Designing an antibody Fv against a GIY-YIG domain-containing protein

The site on this GIY-YIG domain-containing protein posed a mixed chemical problem. Its largely helical surface set flexible, positively charged arginines and a lysine beside bulky tryptophans and a glutamate, so a binder had to accommodate charge and aromatic surface together. Every effect on binding here was a computational judgment of a predicted structure, and neither structures nor outcomes were measured.

Target sequence: MPARPTVYIMTNRPRGTLYVGVTGNLVRRVWEHRSHAMPGFTDRYNLEHLVWFEAHDRPGTAIQREKSLKRWRRQWKIELVEAHNPAWRDLWAQIAGP

Starting design: VH: QVQLQESGPGLVKPSETLSLTCTVSGFSLRDGQWHWVRQAPGKGLEWLGVIDYDGDTDYNTPFTSRLTISVDTSKNQFSLKLSSVTAADTAVYYCARSYNPYIDHWGQGTLVTVSS VL: EIVLTQSPDFQSVTPKEKVTITCRASQSVGNLLHWYQQKPDQSPKLLIKHASTLESGIPSRFSGSGSGTDFTLTINSLEAEDAATYYCQQTYIFPETFGQGTKLEIK

Computed backbone of the complex, before any changes:
Amino acid sequence: MPARPTVYIMTNRPRGTLYVGVTGNLVRRVWEHRSHAMPGFTDRYNLEHLVWFEAHDRPGTAIQREKSLKRWRRQWKIELVEAHNPAWRDLWAQIAGP
Amino acid sequence: QVQLQESGPGLVKPSETLSLTCTVSGFSLRDGQWHWVRQAPGKGLEWLGVIDYDGDTDYNTPFTSRLTISVDTSKNQFSLKLSSVTAADTAVYYCARSYNPYIDHWGQGTLVTVSS
Amino acid sequence: EIVLTQSPDFQSVTPKEKVTITCRASQSVGNLLHWYQQKPDQSPKLLIKHASTLESGIPSRFSGSGSGTDFTLTINSLEAEDAATYYCQQTYIFPETFGQGTKLEIK
């Protein structure tokens, strides 16, 4: 199945530092974050846990959704995560496994 | 009591720059996101863009080349500049606030007419 | 860009009637759909947030429903003061967009 454009949130701990991103390949991009394969914000703050994601049909829609979500206040991002993932579980196993 | 008040010239010549300021009282600019929305006479609402207190902006696509939104945190104000105006830019201009992802406060609105 | 299409564009209504205004989004906006009232020569005013949550101070005759793409604003016993133009707005996908408006007039 082709990968869907996806908006996602990474963190270091429950209610911790949040990073919003968008990608055409969620598994690869989250692996890159977890492996510190790229310098940047998530590498510097050790953001290795995937805690929320939302797949979209078109790359343009995902990009525009990410842009809207990045502007959200921190508390609203926390509430978004907790509505779908109240335990702040790392969702990596869910997307990476066969 | 929260109040947003637009100010600026009501008449602008074609090809010039429309410039407006919104003065915010009752909230710090840190306590929200700050929008410009306009309404041409007899028409609907058109979202122009948004700024937060640190100056980060997003503009609606048709306006990316002509629109500048800026903040002055020392005066608790934010501003709009729209360059190269035409008669199509004649509208009531509203400043507005969102704290959650919806507009919860609107300014009174100011009519700007583009005419020679 | 998400296009919001309201229906009807106009409605002439009798006081005390139930009025229903719809807003259809060109793609899902979840529940990030809001309703505003604009009386003649006034600024818009927030009525309903997040599809169905009534803003403080708004009369209980107003209600909202829907999710995804189809949303409804209902006025359960229209009063003369409700003559206004009503707009839906989505804040799910950048850029934020408004519907074209629905004008209600009193007979």

HC and LC mark the binder's heavy and light chains, and unprefixed residues belong to the target. Numbering is sequential along each chain rather than following an antibody scheme.

In the starting model, HC D52, HC D56 and HC D58 of CDR-H2 formed salt bridges with R71. CDR-H3 met W72, R73 and W76, while CDR-L3 lay along the helix bearing Q64 to S68. This design was the first running best, and each round modified the running best and was compared with it.

Round 1. What LC F94S produced was much weaker predicted binding. The CDR-L3 phenylalanine had rested against Q64 and K67, with a main-chain hydrogen bond to Q64. With serine, the complex could not be modelled reliably. The ring probably supplied cover for the aliphatic stems of these target residues, which a small polar group could not. The change was dropped.

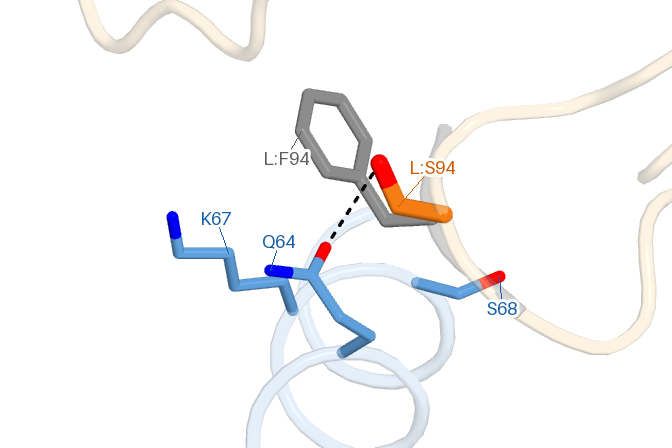
LC F94S beside target Q64, K67 and S68, with the old side chain gray, the new one orange and target residues blue. Here and below, any dashes link polar atoms that lie close in one sampled model; the description keeps to bonds found in a majority of the models.

Round 2. The effect of LC I93G on predicted binding was favorable. Isoleucine had packed against Q64 and R65, whereas glycine only grazed them and S68. Removing a branched side chain may have let CDR-L3 settle more comfortably against the helix. This became the running best.

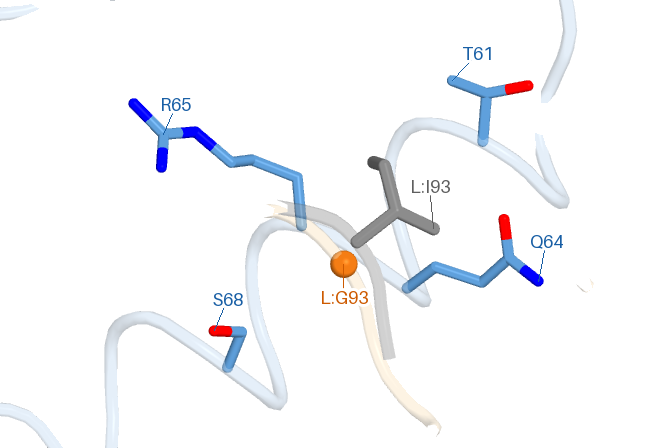
LC I93G near target T61, Q64, R65 and S68.

Round 3. For this binder, HC D56G, HC D58S and LC P95V together were predicted to hinder binding severely. Both aspartates had paired with R71, and HC D58 also with K67, while the proline had only brushed Q64. No dependable binding geometry emerged. Lost charge pairing was a plausible cause, though the proline change could also have mattered. The set was discarded.

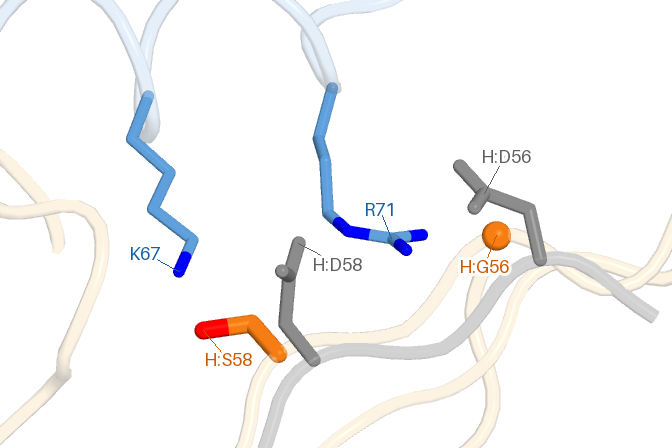
HC D58S and HC D56G laid onto the earlier design's pose, with target K67 and R71.

Round 4. Once given HC Q33E, HC N100F and HC P101A, the binder was expected to hold the target far more loosely. HC Q33 in CDR-H1 had hydrogen-bonded to the R71 backbone. In CDR-H3, HC N100 had hydrogen-bonded to W76, and HC P101 had lain against W72 and W76. The variant's placement was uncertain and no single change could be blamed. None was kept.

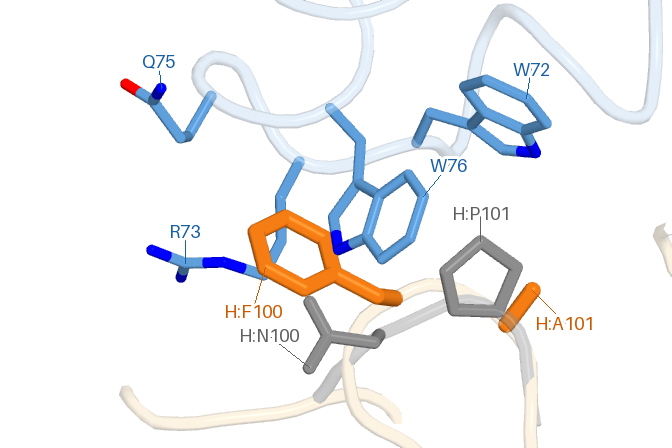
HC N100F and HC P101A laid onto the earlier design's pose, with target W72, R73, Q75 and W76.

Round 5. Logged LC Y92K. Predicted affinity for the target: greatly worsened. This CDR-L3 tyrosine had hydrogen-bonded to E54, leaned on R65 and bonded to S68 through its backbone. The lysine variant had no trustworthy pose and was dropped. Although lysine could in principle pair with E54, losing the ring and adding positive charge near R65 probably cost more.

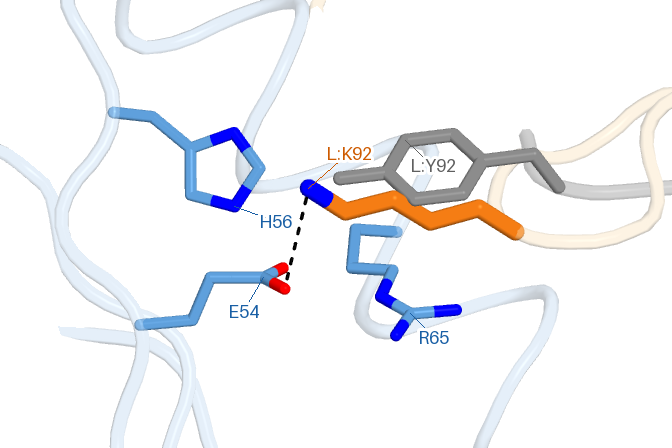
LC Y92K with target E54, H56 and R65.

Round 6. What HC T57H, LC T91N and LC F94L produced was much weaker computed binding. HC T57 had only skimmed R71, but the LC T91 backbone had bonded to S68, and LC F94 had engaged Q64 and K67. New contacts could not be assigned with confidence. The result fitted a need for the phenylalanine without isolating it, and the running best stood.

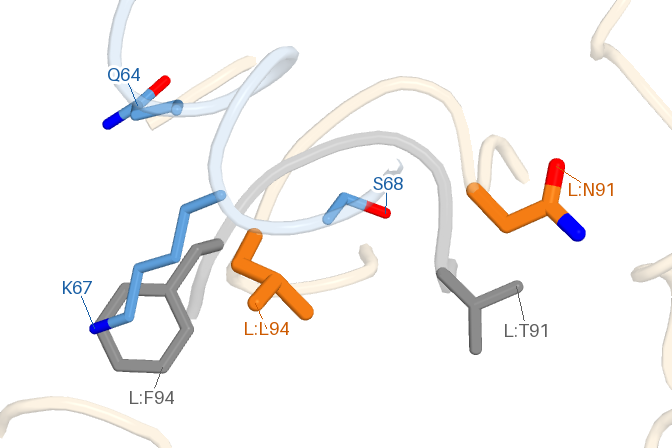
LC F94L and LC T91N with target Q64, K67 and S68.

Round 7. The effect of HC Q33E, HC N100L and LC G93I on modelled binding was strongly detrimental. The set replaced the amides that had bonded to the R71 backbone and to W76, and restored the isoleucine disfavored in round 2. Without a credible complex, their contributions stayed unresolved. It was set aside.

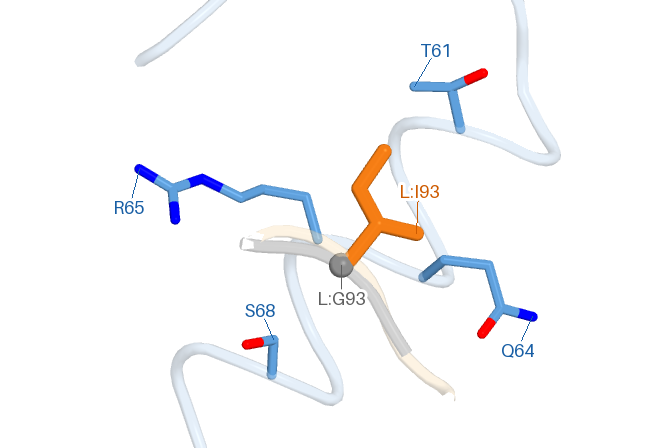
LC G93I with target T61, Q64, R65 and S68.

Round 8. For this binder, HC T57A, HC S98A and HC Y99T were predicted to help binding greatly. The CDR-H3 tyrosine had packed against and hydrogen-bonded to R73, whereas threonine made a backbone hydrogen bond to W76. HC A98 now grazed W76, and HC A57 remained marginal to R71.

Nearby, HC R30 gained a backbone hydrogen bond to R73, HC Q33 shifted its packing from R71 to W76, and HC N100 lost its hold on W76. LC Y92 also gained packing against E54. Smaller side chains may have let the heavy-chain loops reseat, though no change could be credited alone. All three entered the running best.

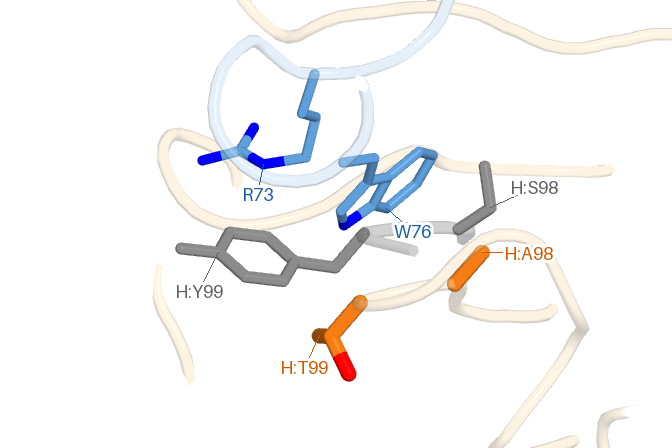
HC Y99T and HC S98A with target R73 and W76.

Round 9. Once HC G32S, HC N100F and LC Y92F were in place, the binder was predicted to bind far more loosely. Serine, like glycine, scarcely reached R73, and HC F100 packed against W76. LC F92 still met H56 and R65 but lost the E54 contacts and the backbone bond to S68, while LC Q27 gained contact with T61. The missing tyrosine hydroxyl was one suspect, and bulk at HC 100 another. The set was rejected.

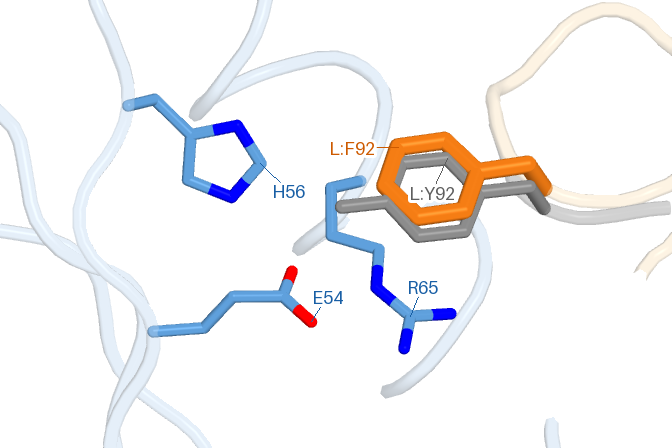
LC Y92F with target E54, H56 and R65.

Round 10. Logged HC D58Y, LC G93H and LC F94Y. Computed affinity: sharply worsened. HC Y58 lay against R71 without the former salt bridges to K67 and R71. LC H93 packed against Q64 and R65, and LC Y94 left Q64 and K67 for S68 and R71. HC V50, HC D52 and HC D56 also lost interactions with R71, suggesting wider disruption around that arginine. The running best was retained.

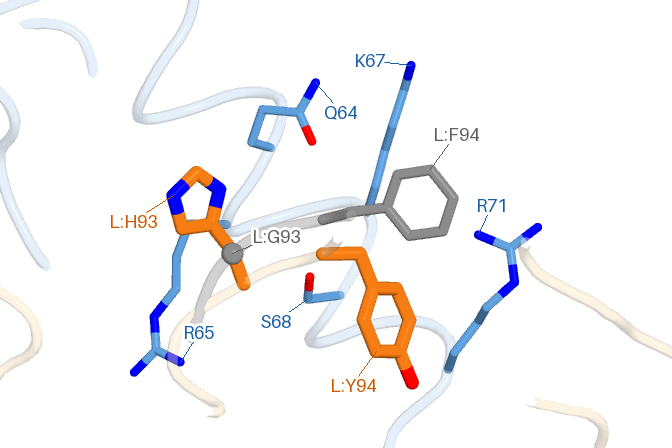
LC F94Y and LC G93H with target Q64, R65, K67, S68 and R71.

Round 11. What HC Q33N, HC T99V and LC Y92A produced was far weaker predicted binding. The glutamine had reached R71 and W76, the threonine backbone had bonded to W76, and the tyrosine had spanned E54, H56 and R65. The variant could not be placed reliably and was discarded. Removing the tyrosine ring or shortening the glutamine could each have contributed.

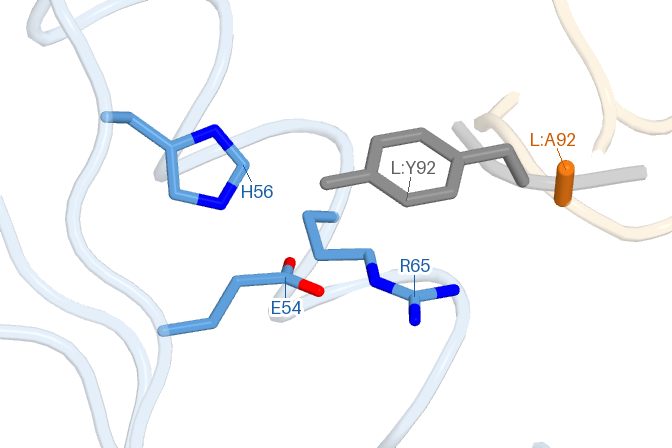
LC Y92A with target E54, H56 and R65.

Round 12. The effect of HC N100G on predicted binding was roughly neutral. Since round 8 the asparagine had only brushed W76, and glycine did likewise, so the side chain appeared dispensable. The running best kept asparagine.

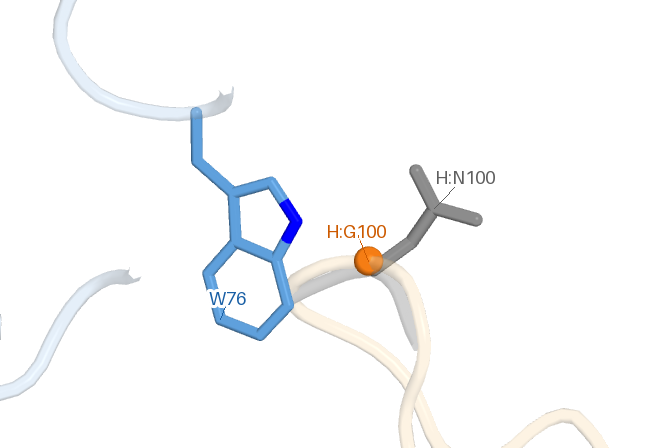
HC N100G beside target W76.

Round 13. For this binder, HC Q33Y, HC D58T and LC Q27D were computed to hinder binding severely. They put a large ring at a position that had bonded to the R71 backbone, removed the carboxylate bridging K67 and R71, and added charge at the fringe near T61 and Q64. No convincing arrangement emerged to distinguish these effects, and none was carried forward.

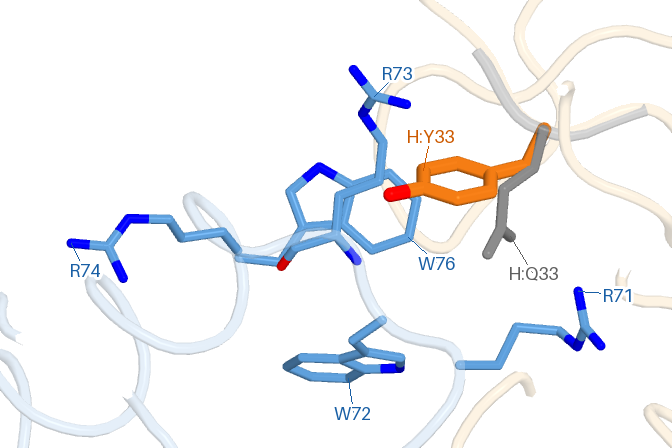
HC Q33Y laid onto the earlier design's pose, with target R71, W72, R73, R74 and W76.

Round 14. Once given HC Q33E, HC A57T and LC G93I, the binder was expected to bind much more loosely. Glutamate traded the glutamine's contacts for a salt bridge with R71, while HC D52 lost its own bridge and HC D58 its packing there. HC T57 stayed peripheral, and LC I93 packed against R65. Packing also grew at HC N100 and LC F94. The new acid may simply have competed for an arginine already well served. The set was dropped.

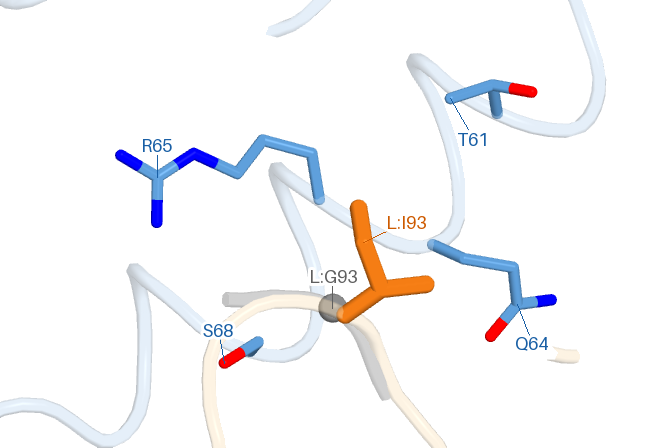
LC G93I beside target T61, Q64, R65 and S68.

Round 15. Logged HC G32A, HC N100G and LC L32V. Predicted affinity: improved. The changed positions' own contacts did not explain this, since HC A32 still grazed R73, HC G100 still grazed W76, and LC V32 in CDR-L1 still rested on W72. Elsewhere, HC Q33 gained packing against R73 and LC Y92 a backbone hydrogen bond to R65, suggesting an indirect adjustment of fit. This became the running best.

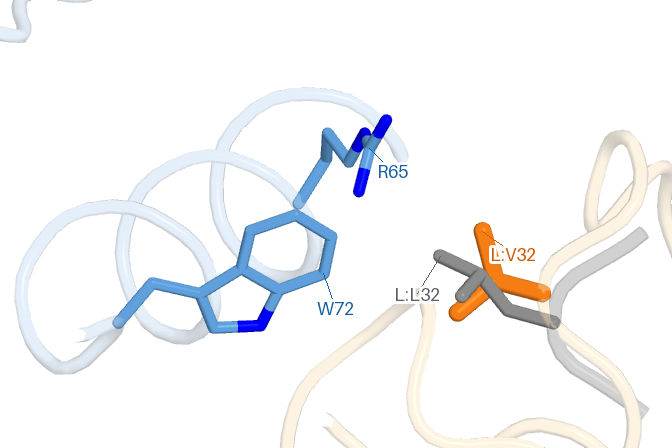
LC L32V with target R65 and W72.

Round 16. What HC D56S, HC T99Y and LC V32L produced was weaker modelled binding. Serine hydrogen-bonded to R71 but could not supply the aspartate's salt bridge. The two reversions preserved their contacts with W76 and W72. The contacts gained in round 15 disappeared, although HC D31 gained a backbone bond to R73. Lost charge may have contributed, and the running best stood.

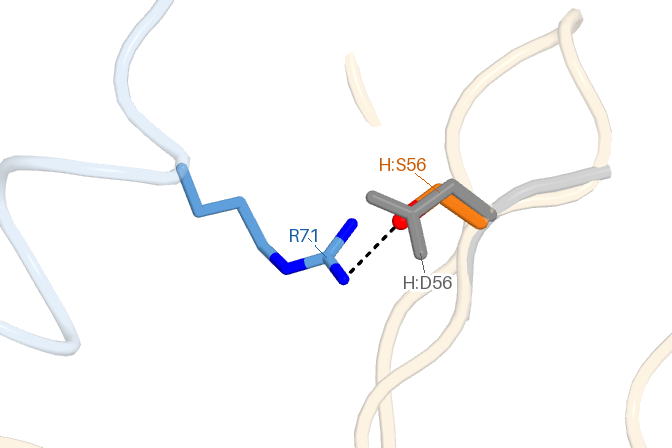
HC D56S beside target R71.

Round 17. The effect of HC G100F on predicted binding was strongly detrimental. Like glycine, the ring only skimmed W76, while HC Q33 lost its packing against R73 and LC V32 against W72. Bulk here probably displaced neighboring loops, consistent with the poor showing of every set containing phenylalanine or leucine at this position. The change was rejected.

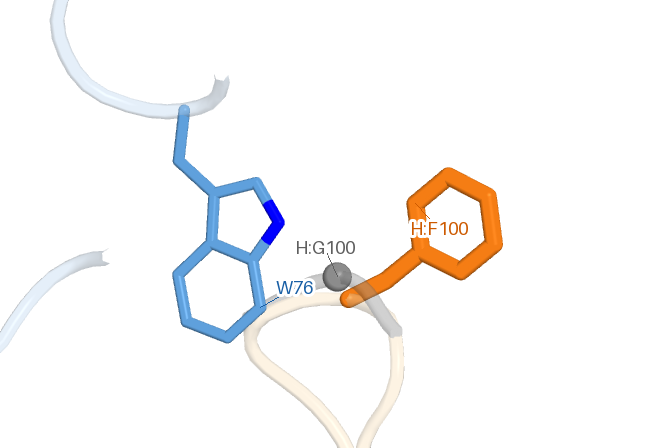
HC G100F beside target W76.

The best design overall came from round 15. It carried HC G32A, HC T57A, HC S98A, HC Y99T, HC N100G, LC L32V and LC I93G. Its interface was modelled with confidence, and its predicted binding was far better than that of the start.

Final design: VH: QVQLQESGPGLVKPSETLSLTCTVSGFSLRDAQWHWVRQAPGKGLEWLGVIDYDGDADYNTPFTSRLTISVDTSKNQFSLKLSSVTAADTAVYYCARATGPYIDHWGQGTLVTVSS VL: EIVLTQSPDFQSVTPKEKVTITCRASQSVGNVLHWYQQKPDQSPKLLIKHASTLESGIPSRFSGSGSGTDFTLTINSLEAEDAATYYCQQTYGFPETFGQGTKLEIK

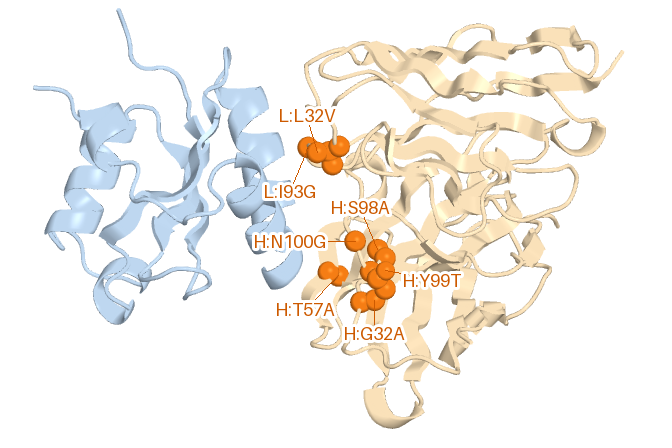
The whole final complex, with the target pale blue, the binder pale orange and side chains that differ from the start as orange spheres.

The predictions favored a binder that met R71 and K67 with an acidic CDR-H2, made of aspartates at HC 52, HC 56 and HC 58 with HC V50 packing alongside. They favored glutamine at HC 33 to reach the R71 backbone, although its replacements, like those of the aspartates, were only tested in combinations. Along the helix, single changes supported tyrosine at LC 92 against E54, H56 and R65, phenylalanine at LC 94 against K67, and glycine between them.

Around W72 and W76, the predictions favored compact residues: alanine, threonine, glycine and proline at HC 98 to HC 101, with valine at LC 32. They disfavored bulk at HC 100, replacement of either CDR-L3 aromatic, and combinations that stripped acids from CDR-H2 or added one at HC 33. An extra contact at one position was no sign of better predicted binding when its neighbors lost theirs.